# Tuning a nanobody against a bacterial peroxiredoxin

The target is a bacterial thioredoxin-dependent peroxiredoxin, from a family of enzymes that reduce peroxides. The site is a patch of helices and loops mixing hydrophobic and acidic side chains.

Target: MLNQKIREVIAQFRRELPPELSALIEQGAGEISALDISERALGAGAIAPVFSLANQNGQPRTLADYLARGPVVLTFYRGIWCPYCNLQIHEYAQRLDEIRSAGAQLVALSPEKPQAMEIYLANGVDESLLAGAPENVPFDILHDERNAVARAFGLVFTLPESHRRLLSMLKVDVVAANGDDSFAFPDPATYVIAPNGVIAWAFVPNNYRRRAEVEHIIKAVHGLVA

Starting nanobody: QVQLVESGGGLVQAGGSLRLSCAASGFVFRDYFMHWYRQAPGKEREWVAAIGGGGGRAHYADSVKGRFTISRDNAKNTVYLQMNSLKPEDTAVYYCNVKSPKGPLLGEQYWGQGTQVTVSA

Predicted structure:
């Protein structure tokens, strides 16, 4: 289960990280949780905002084109520097055939430029954060420039100062990688959008260290009436 | 003990080629990104290329893309830099580097002693 793997990483960090880093992580996690993003984000029953964005290969993609092929699983993630995002994307890639067999297309949105990996490596990122990132992602990752789509879903927050300090200490240059100096990031929400454009199911965690399980996504896709 | 030992530098004419090697020891080599950096006289050290563990995806600075190829042999704990179409501005000491080989976040960096590459006009 994805969230169990995430809990194992959290437990490892608590055991092994210097107390200063552990304190910054937990302070920011509490601050993010207190924003109550789930209360203002779009939920089931809302009409999904439309978009036209480039994928990792520079090809244009629209929500309408995805919906013409069936339900859409739309997931937001913070970046390849986030170990929990990497666990999630890896899990979804490994289980992509299950999602597609249920009739859905999977697409991810991130504020990161396609060149983010090279930017991080050139700037000396702590590469332990990049462990587990899939080498090839077999689904579209759309560049949500300046979080325009995430903002329309009500998912955007400003990274708390504790986590900005954490990223600085780990040499994660999100300003360069995102092309945006606002420190805005999406809640790592996942949506199932019906072919008619209505959100059928939403997972919007206040705890950014929780992610939608594939089993729940598939159940939501199967619950749709064609 | 983490150790990195570069070799293969030398003097070459512009347009020529060199192959650098870095022998690594003291950590589980296949688990980590390996890097090449370079430092020209009077300049700051700059990143050149990196290669991931496992499947070994390669990444390059814009200034060397298409001319340099990074590779690794996990059985020999060795990373290579094949440098083609060399230019005088490639003249530098080239360093092998690994980050955080012994621990979680904020681990130490380790550097080799460097190998000199000189490209004559």

Every structure and binding outcome here is computed rather than measured. Residues are numbered sequentially along each chain, without an antibody numbering scheme.

The nanobody meets the site through all three CDR loops and framework Trp47. Each mutant is built on, and compared with, the best design so far.

## Glycine 55 to lysine

The binder's Gly55, in CDR2, only grazes target Glu135. Is lysine predicted to damage binding?

No, predicted binding is stable. Lys55 finds no lasting contact despite the nearby acid, so glycine stays.

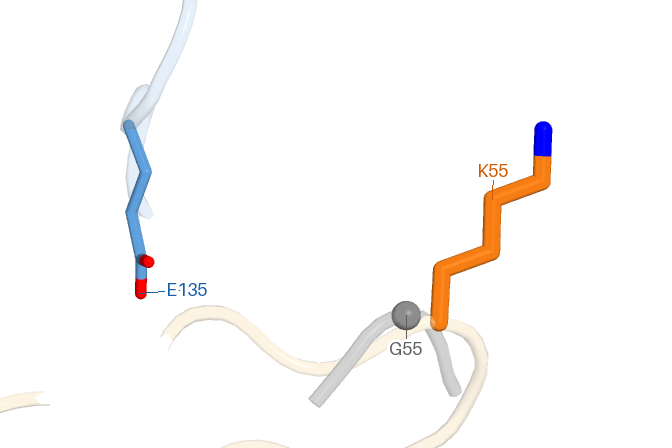
Glycine 55 to lysine near Glu135, with the old side chain gray, the new one orange and target residues blue. Each close-up shows one of several predicted models, with close polar atoms joined by dashes; the description keeps to bonds found in a majority of the models.

## Leucine 106 to valine

In CDR3, Leu106 rests against target Leu21, Met169 and Leu170, and its backbone hydrogen-bonds to Asp126. What does valine do to predicted affinity?

Nothing meaningful. The shorter side chain loses steady contact, which suggests those interactions are dispensable here. Leucine stays.

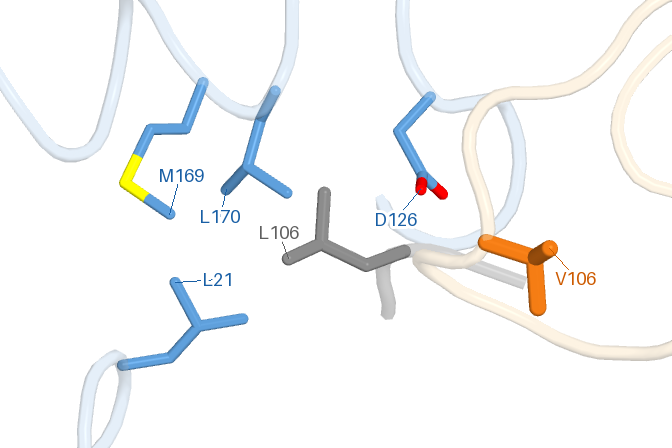
Leucine 106 to valine, with target Leu21, Asp126, Met169 and Leu170.

## Arginine 57 to asparagine

CDR2's Arg57 lies against target Glu135 and hydrogen-bonds to its backbone. Should we expect asparagine to enhance affinity, reduce it or be neutral?

The prediction is reduced affinity, and the mutant has no reliable docked position. Arginine may be needed to hold this target loop, and it stays.

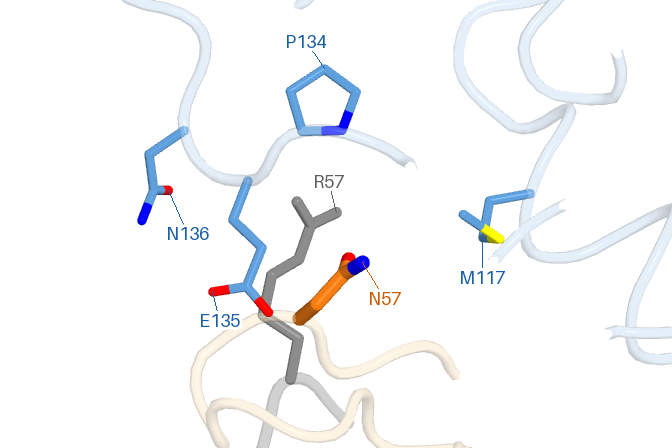
Arginine 57 to asparagine, with target Met117, Pro134, Glu135 and Asn136.

## Lysine 99 to isoleucine

CDR3's Lys99 touches target Gly124. Which is predicted to bind more strongly, the isoleucine mutant or the best design so far?

They look equivalent. Ile99 still touches Gly124. Binder Ser100 and Leu105 gain hydrogen bonds around target Asp126 and Ser128, while Leu106 loses Asp126 and Met169. The shifts seem to cancel, and lysine remains.

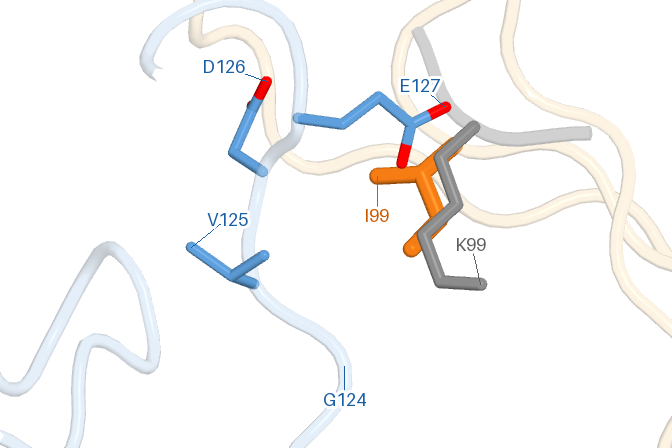
Lysine 99 to isoleucine, with target Gly124 through Glu127.

## Phenylalanine 33 to glutamate

CDR1's Phe33 nestles against target Leu121, Glu127 and Leu130. Is glutamate a predicted upgrade?

No, it is a large downgrade, with no trustworthy model of the complex. An acid probably suits neither the leucines nor the like-charged Glu127. Phenylalanine stays.

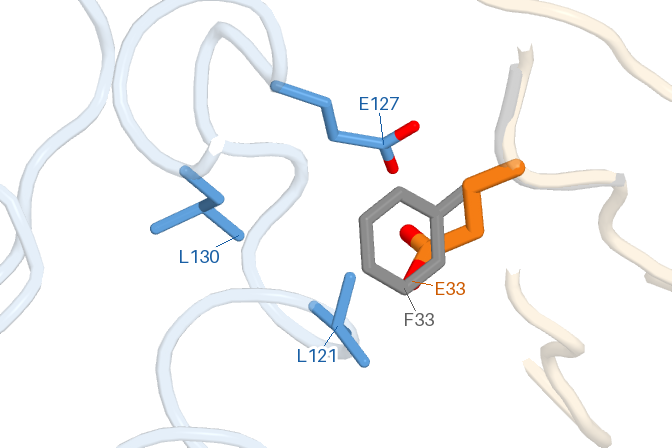
Phenylalanine 33 to glutamate, overlaid on the earlier design's pose, with target Leu121, Glu127 and Leu130.

## Glycine 52 to arginine

CDR2's Gly52 has no steady contact with the target. What is the expected outcome of arginine here?

Probably much improved binding. Arg52 hydrogen-bonds to the backbones of target Leu130, Ala131 and Ala133, and lies against Glu135, forming a salt bridge. Its long reach and multiple hydrogen-bond donors seem well matched to this loop. This becomes the best design so far.

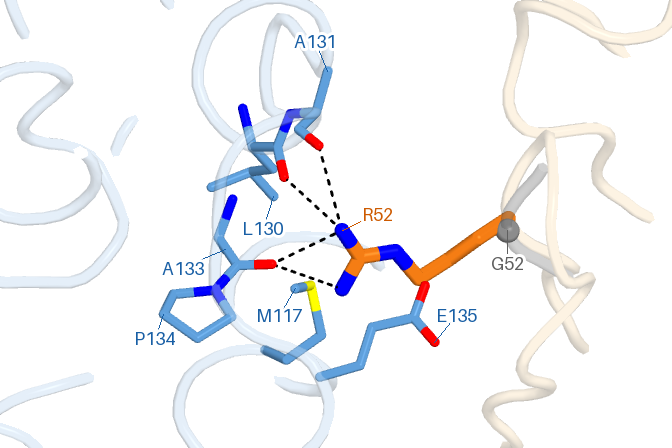
Glycine 52 to arginine, with target Leu130, Ala131, Ala133 and Glu135.

## Arginine 52 to isoleucine

Arg52 now engages that target backbone and Glu135. Does isoleucine damage predicted binding?

It does. Ile52 merely brushes Glu135, and binder Lys99 loses target Gly124. Hydrophobic bulk apparently cannot replace the charge and hydrogen bonds, so arginine stays.

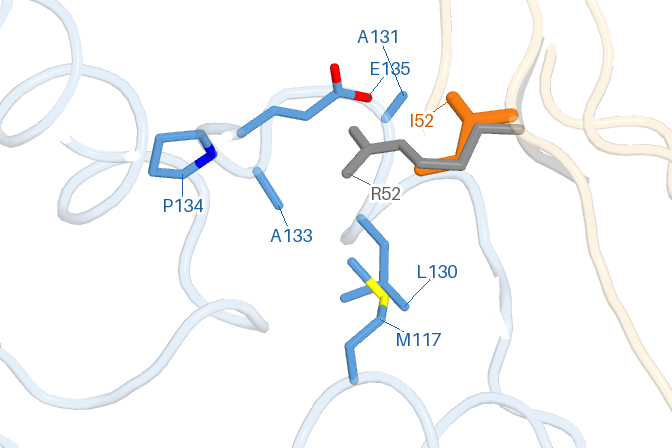
Arginine 52 to isoleucine, with target Leu130, Ala131, Ala133 and Glu135.

## Valine 28 to isoleucine

CDR1's Val28 makes no lasting target contact. What does isoleucine do to computed affinity?

Affinity holds steady in the model. Ile28 is likewise out of contact, and binder Lys99 leaves target Gly124 at no evident cost. Valine remains.

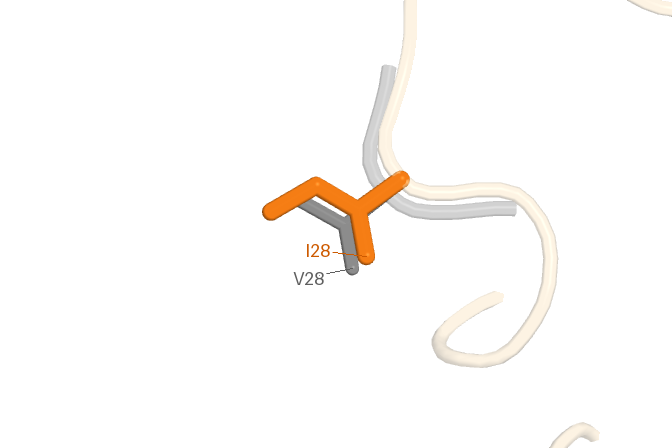
Valine 28 to isoleucine, with no target residue close enough to draw.

## Phenylalanine 33 to arginine

Phe33 still sits against target Leu121, Glu127 and Leu130. Is arginine predicted to be enhancing, reducing or neutral for affinity?

Strongly reducing. Arg33 forms a salt bridge with Glu127 but gives up both leucines, and binder Leu106 loses target Met169. Since either charge fares badly, hydrophobic packing is likely what matters. Phenylalanine stays.

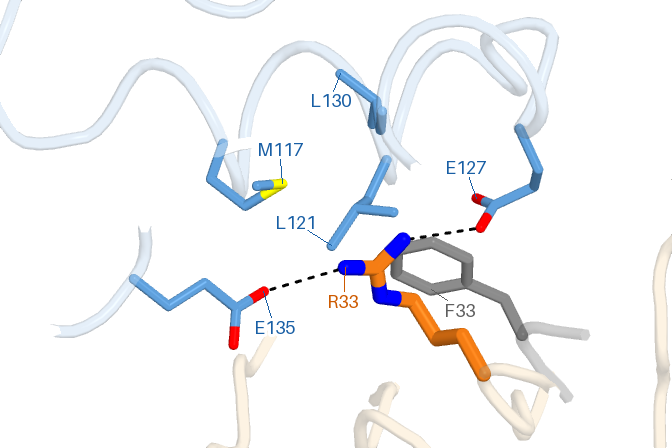
Phenylalanine 33 to arginine, with target Leu121, Glu127 and Leu130.

## Proline 104 to lysine

CDR3's Pro104 now just skims target Glu16. Which should bind more strongly in the model, the lysine mutant or the best design so far?

The mutant appears stronger. Lys104 hydrogen-bonds through its backbone to target Ser128, and binder Leu105 gains Ser128 while losing Leu21. The benefit may come from removing proline, which restricts the backbone and lacks an amide hydrogen. The change carries forward.

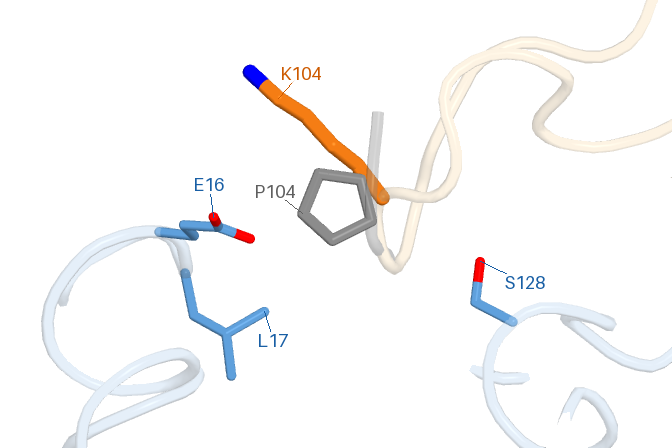
Proline 104 to lysine, with target Glu16, Leu17 and Ser128.

## Glycine 103 to lysine

Next door, the binder's Gly103 lightly touches target Ser128. Is lysine an upgrade for predicted binding?

No, it is a sideways move. Lys103 has no stable partner on the target, so glycine remains.

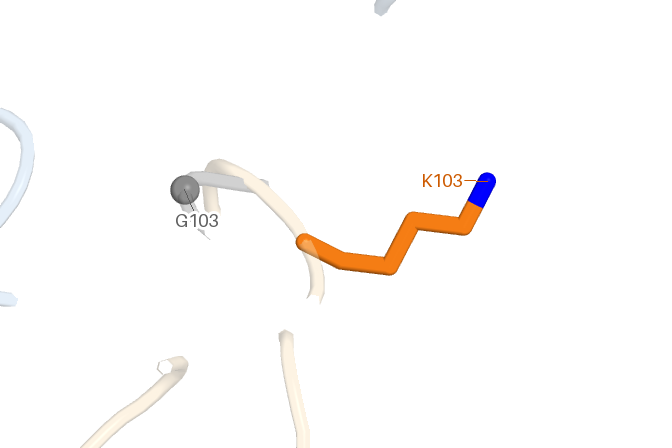
Glycine 103 to lysine, with the old binder overlaid on the new pose and no target residue close enough to draw.

## Glycine 103 to glutamine

What is the expected outcome if Gly103, at the edge of target Ser128, becomes glutamine?

Probably unchanged binding. Gln103 also only grazes Ser128, suggesting a tolerant, peripheral position. Glycine stays.

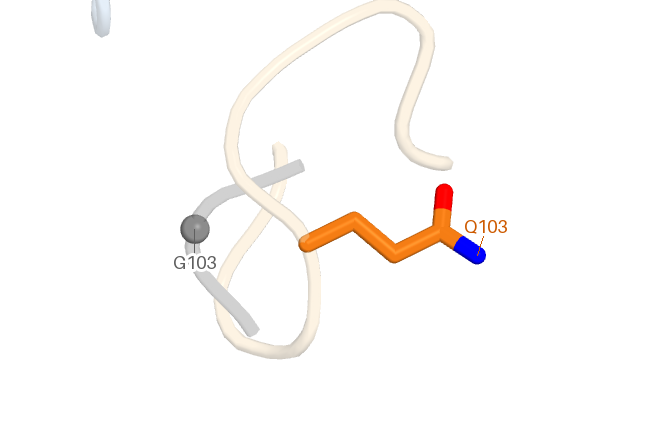
Glycine 103 to glutamine, with the old binder overlaid on the new pose and no target residue close enough to draw.

## Arginine 57 to asparagine, with Arg52 and Lys104

Arg57 still contacts and hydrogen-bonds to target Glu135. Does asparagine damage predicted binding in this background?

No, this time it is stable. Asn57 touches Glu135 and hydrogen-bonds to target Asn136. Binder His59 switches its hydrogen bond from Glu118 to Glu135, Lys65 forms a salt bridge with Glu118, and Lys99 loses Gly124. Arg52 plausibly now secures the loop, making Arg57 less important, though it is kept.

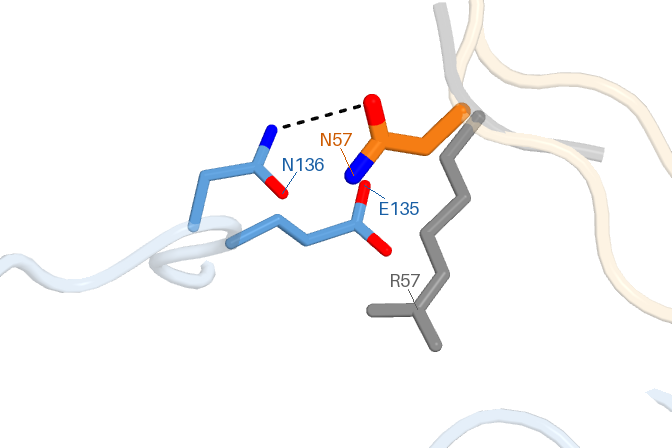
Arginine 57 to asparagine, with target Glu135 and Asn136.

## Leucine 106 to lysine

Leu106 contacts target Leu21, Met169, Leu170 and Asp126. What does lysine do to predicted affinity?

It lowers it. Lys106 holds no steady contact. Binder Lys99 gains a salt bridge with target Glu127, and Lys104 replaces Leu105 against Ser128. Valine lost the same contacts harmlessly in the starting design, so the trouble may be charge beside a hydrophobic patch. Leucine stays.

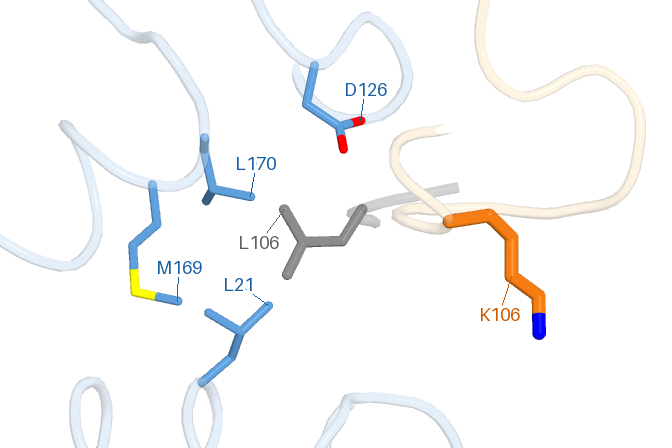
Leucine 106 to lysine, with target Leu21, Asp126, Met169 and Leu170.

## Leucine 105 to phenylalanine

CDR3's Leu105 touches target Leu17, Asp126, Ser128, Leu129 and Leu170. Is phenylalanine predicted to enhance affinity, reduce it or be neutral?

It enhances it. Phe105 keeps Leu17, Ser128 and Leu129 and reaches target Phe13, while dropping Asp126 and Leu170. Binder Leu106 also loses Leu170. The larger ring probably fits this hydrophobic patch better, and the change is kept.

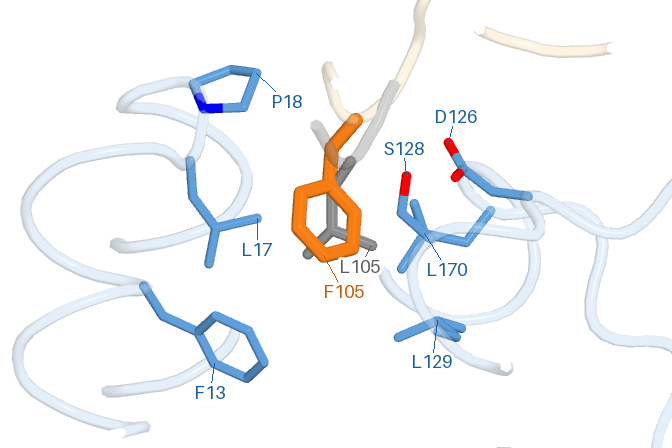
Leucine 105 to phenylalanine, with target Phe13, Leu17, Ser128 and Leu129.

## The resulting design

The overall best combines glycine 52 to arginine, proline 104 to lysine and leucine 105 to phenylalanine. It is predicted to bind far better than the start, with a confidently modelled interface.

Final nanobody: QVQLVESGGGLVQAGGSLRLSCAASGFVFRDYFMHWYRQAPGKEREWVAAIRGGGGRAHYADSVKGRFTISRDNAKNTVYLQMNSLKPEDTAVYYCNVKSPKGKFLGEQYWGQGTQVTVSA

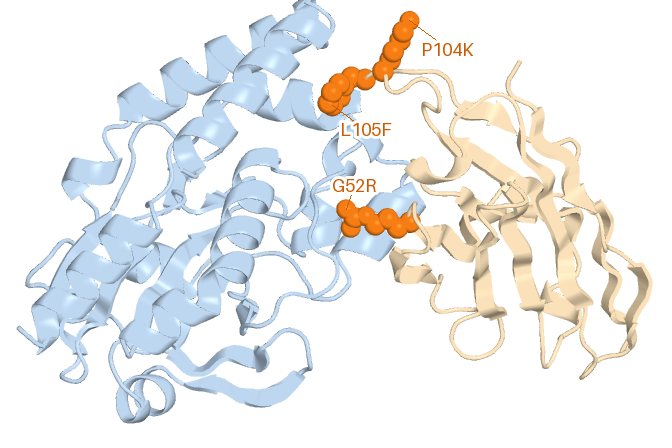
The final complex, with the target pale blue, the binder pale orange and the changed side chains as orange spheres.

## What this target wants

The predictions favor two anchors on the binder: a hydrophobic ring at 33 against target Leu121 and Leu130, and arginine at 52 to engage the target's loop backbone and Glu135. Binder His35, Trp47 and His59 add contacts with target Glu127, Leu121 and Glu118, but were never varied.

In CDR3, the predictions favor an aromatic at 105 facing target Phe13, Leu17 and Leu129, lysine over proline at 104, and a hydrophobic residue at 106. Binder positions 28, 55, 99 and 103 tolerate the changes tried.

They argue against either charge at 33, isoleucine in place of Arg52, lysine at 106, and giving up Arg57 in the starting background, where Arg52 is absent.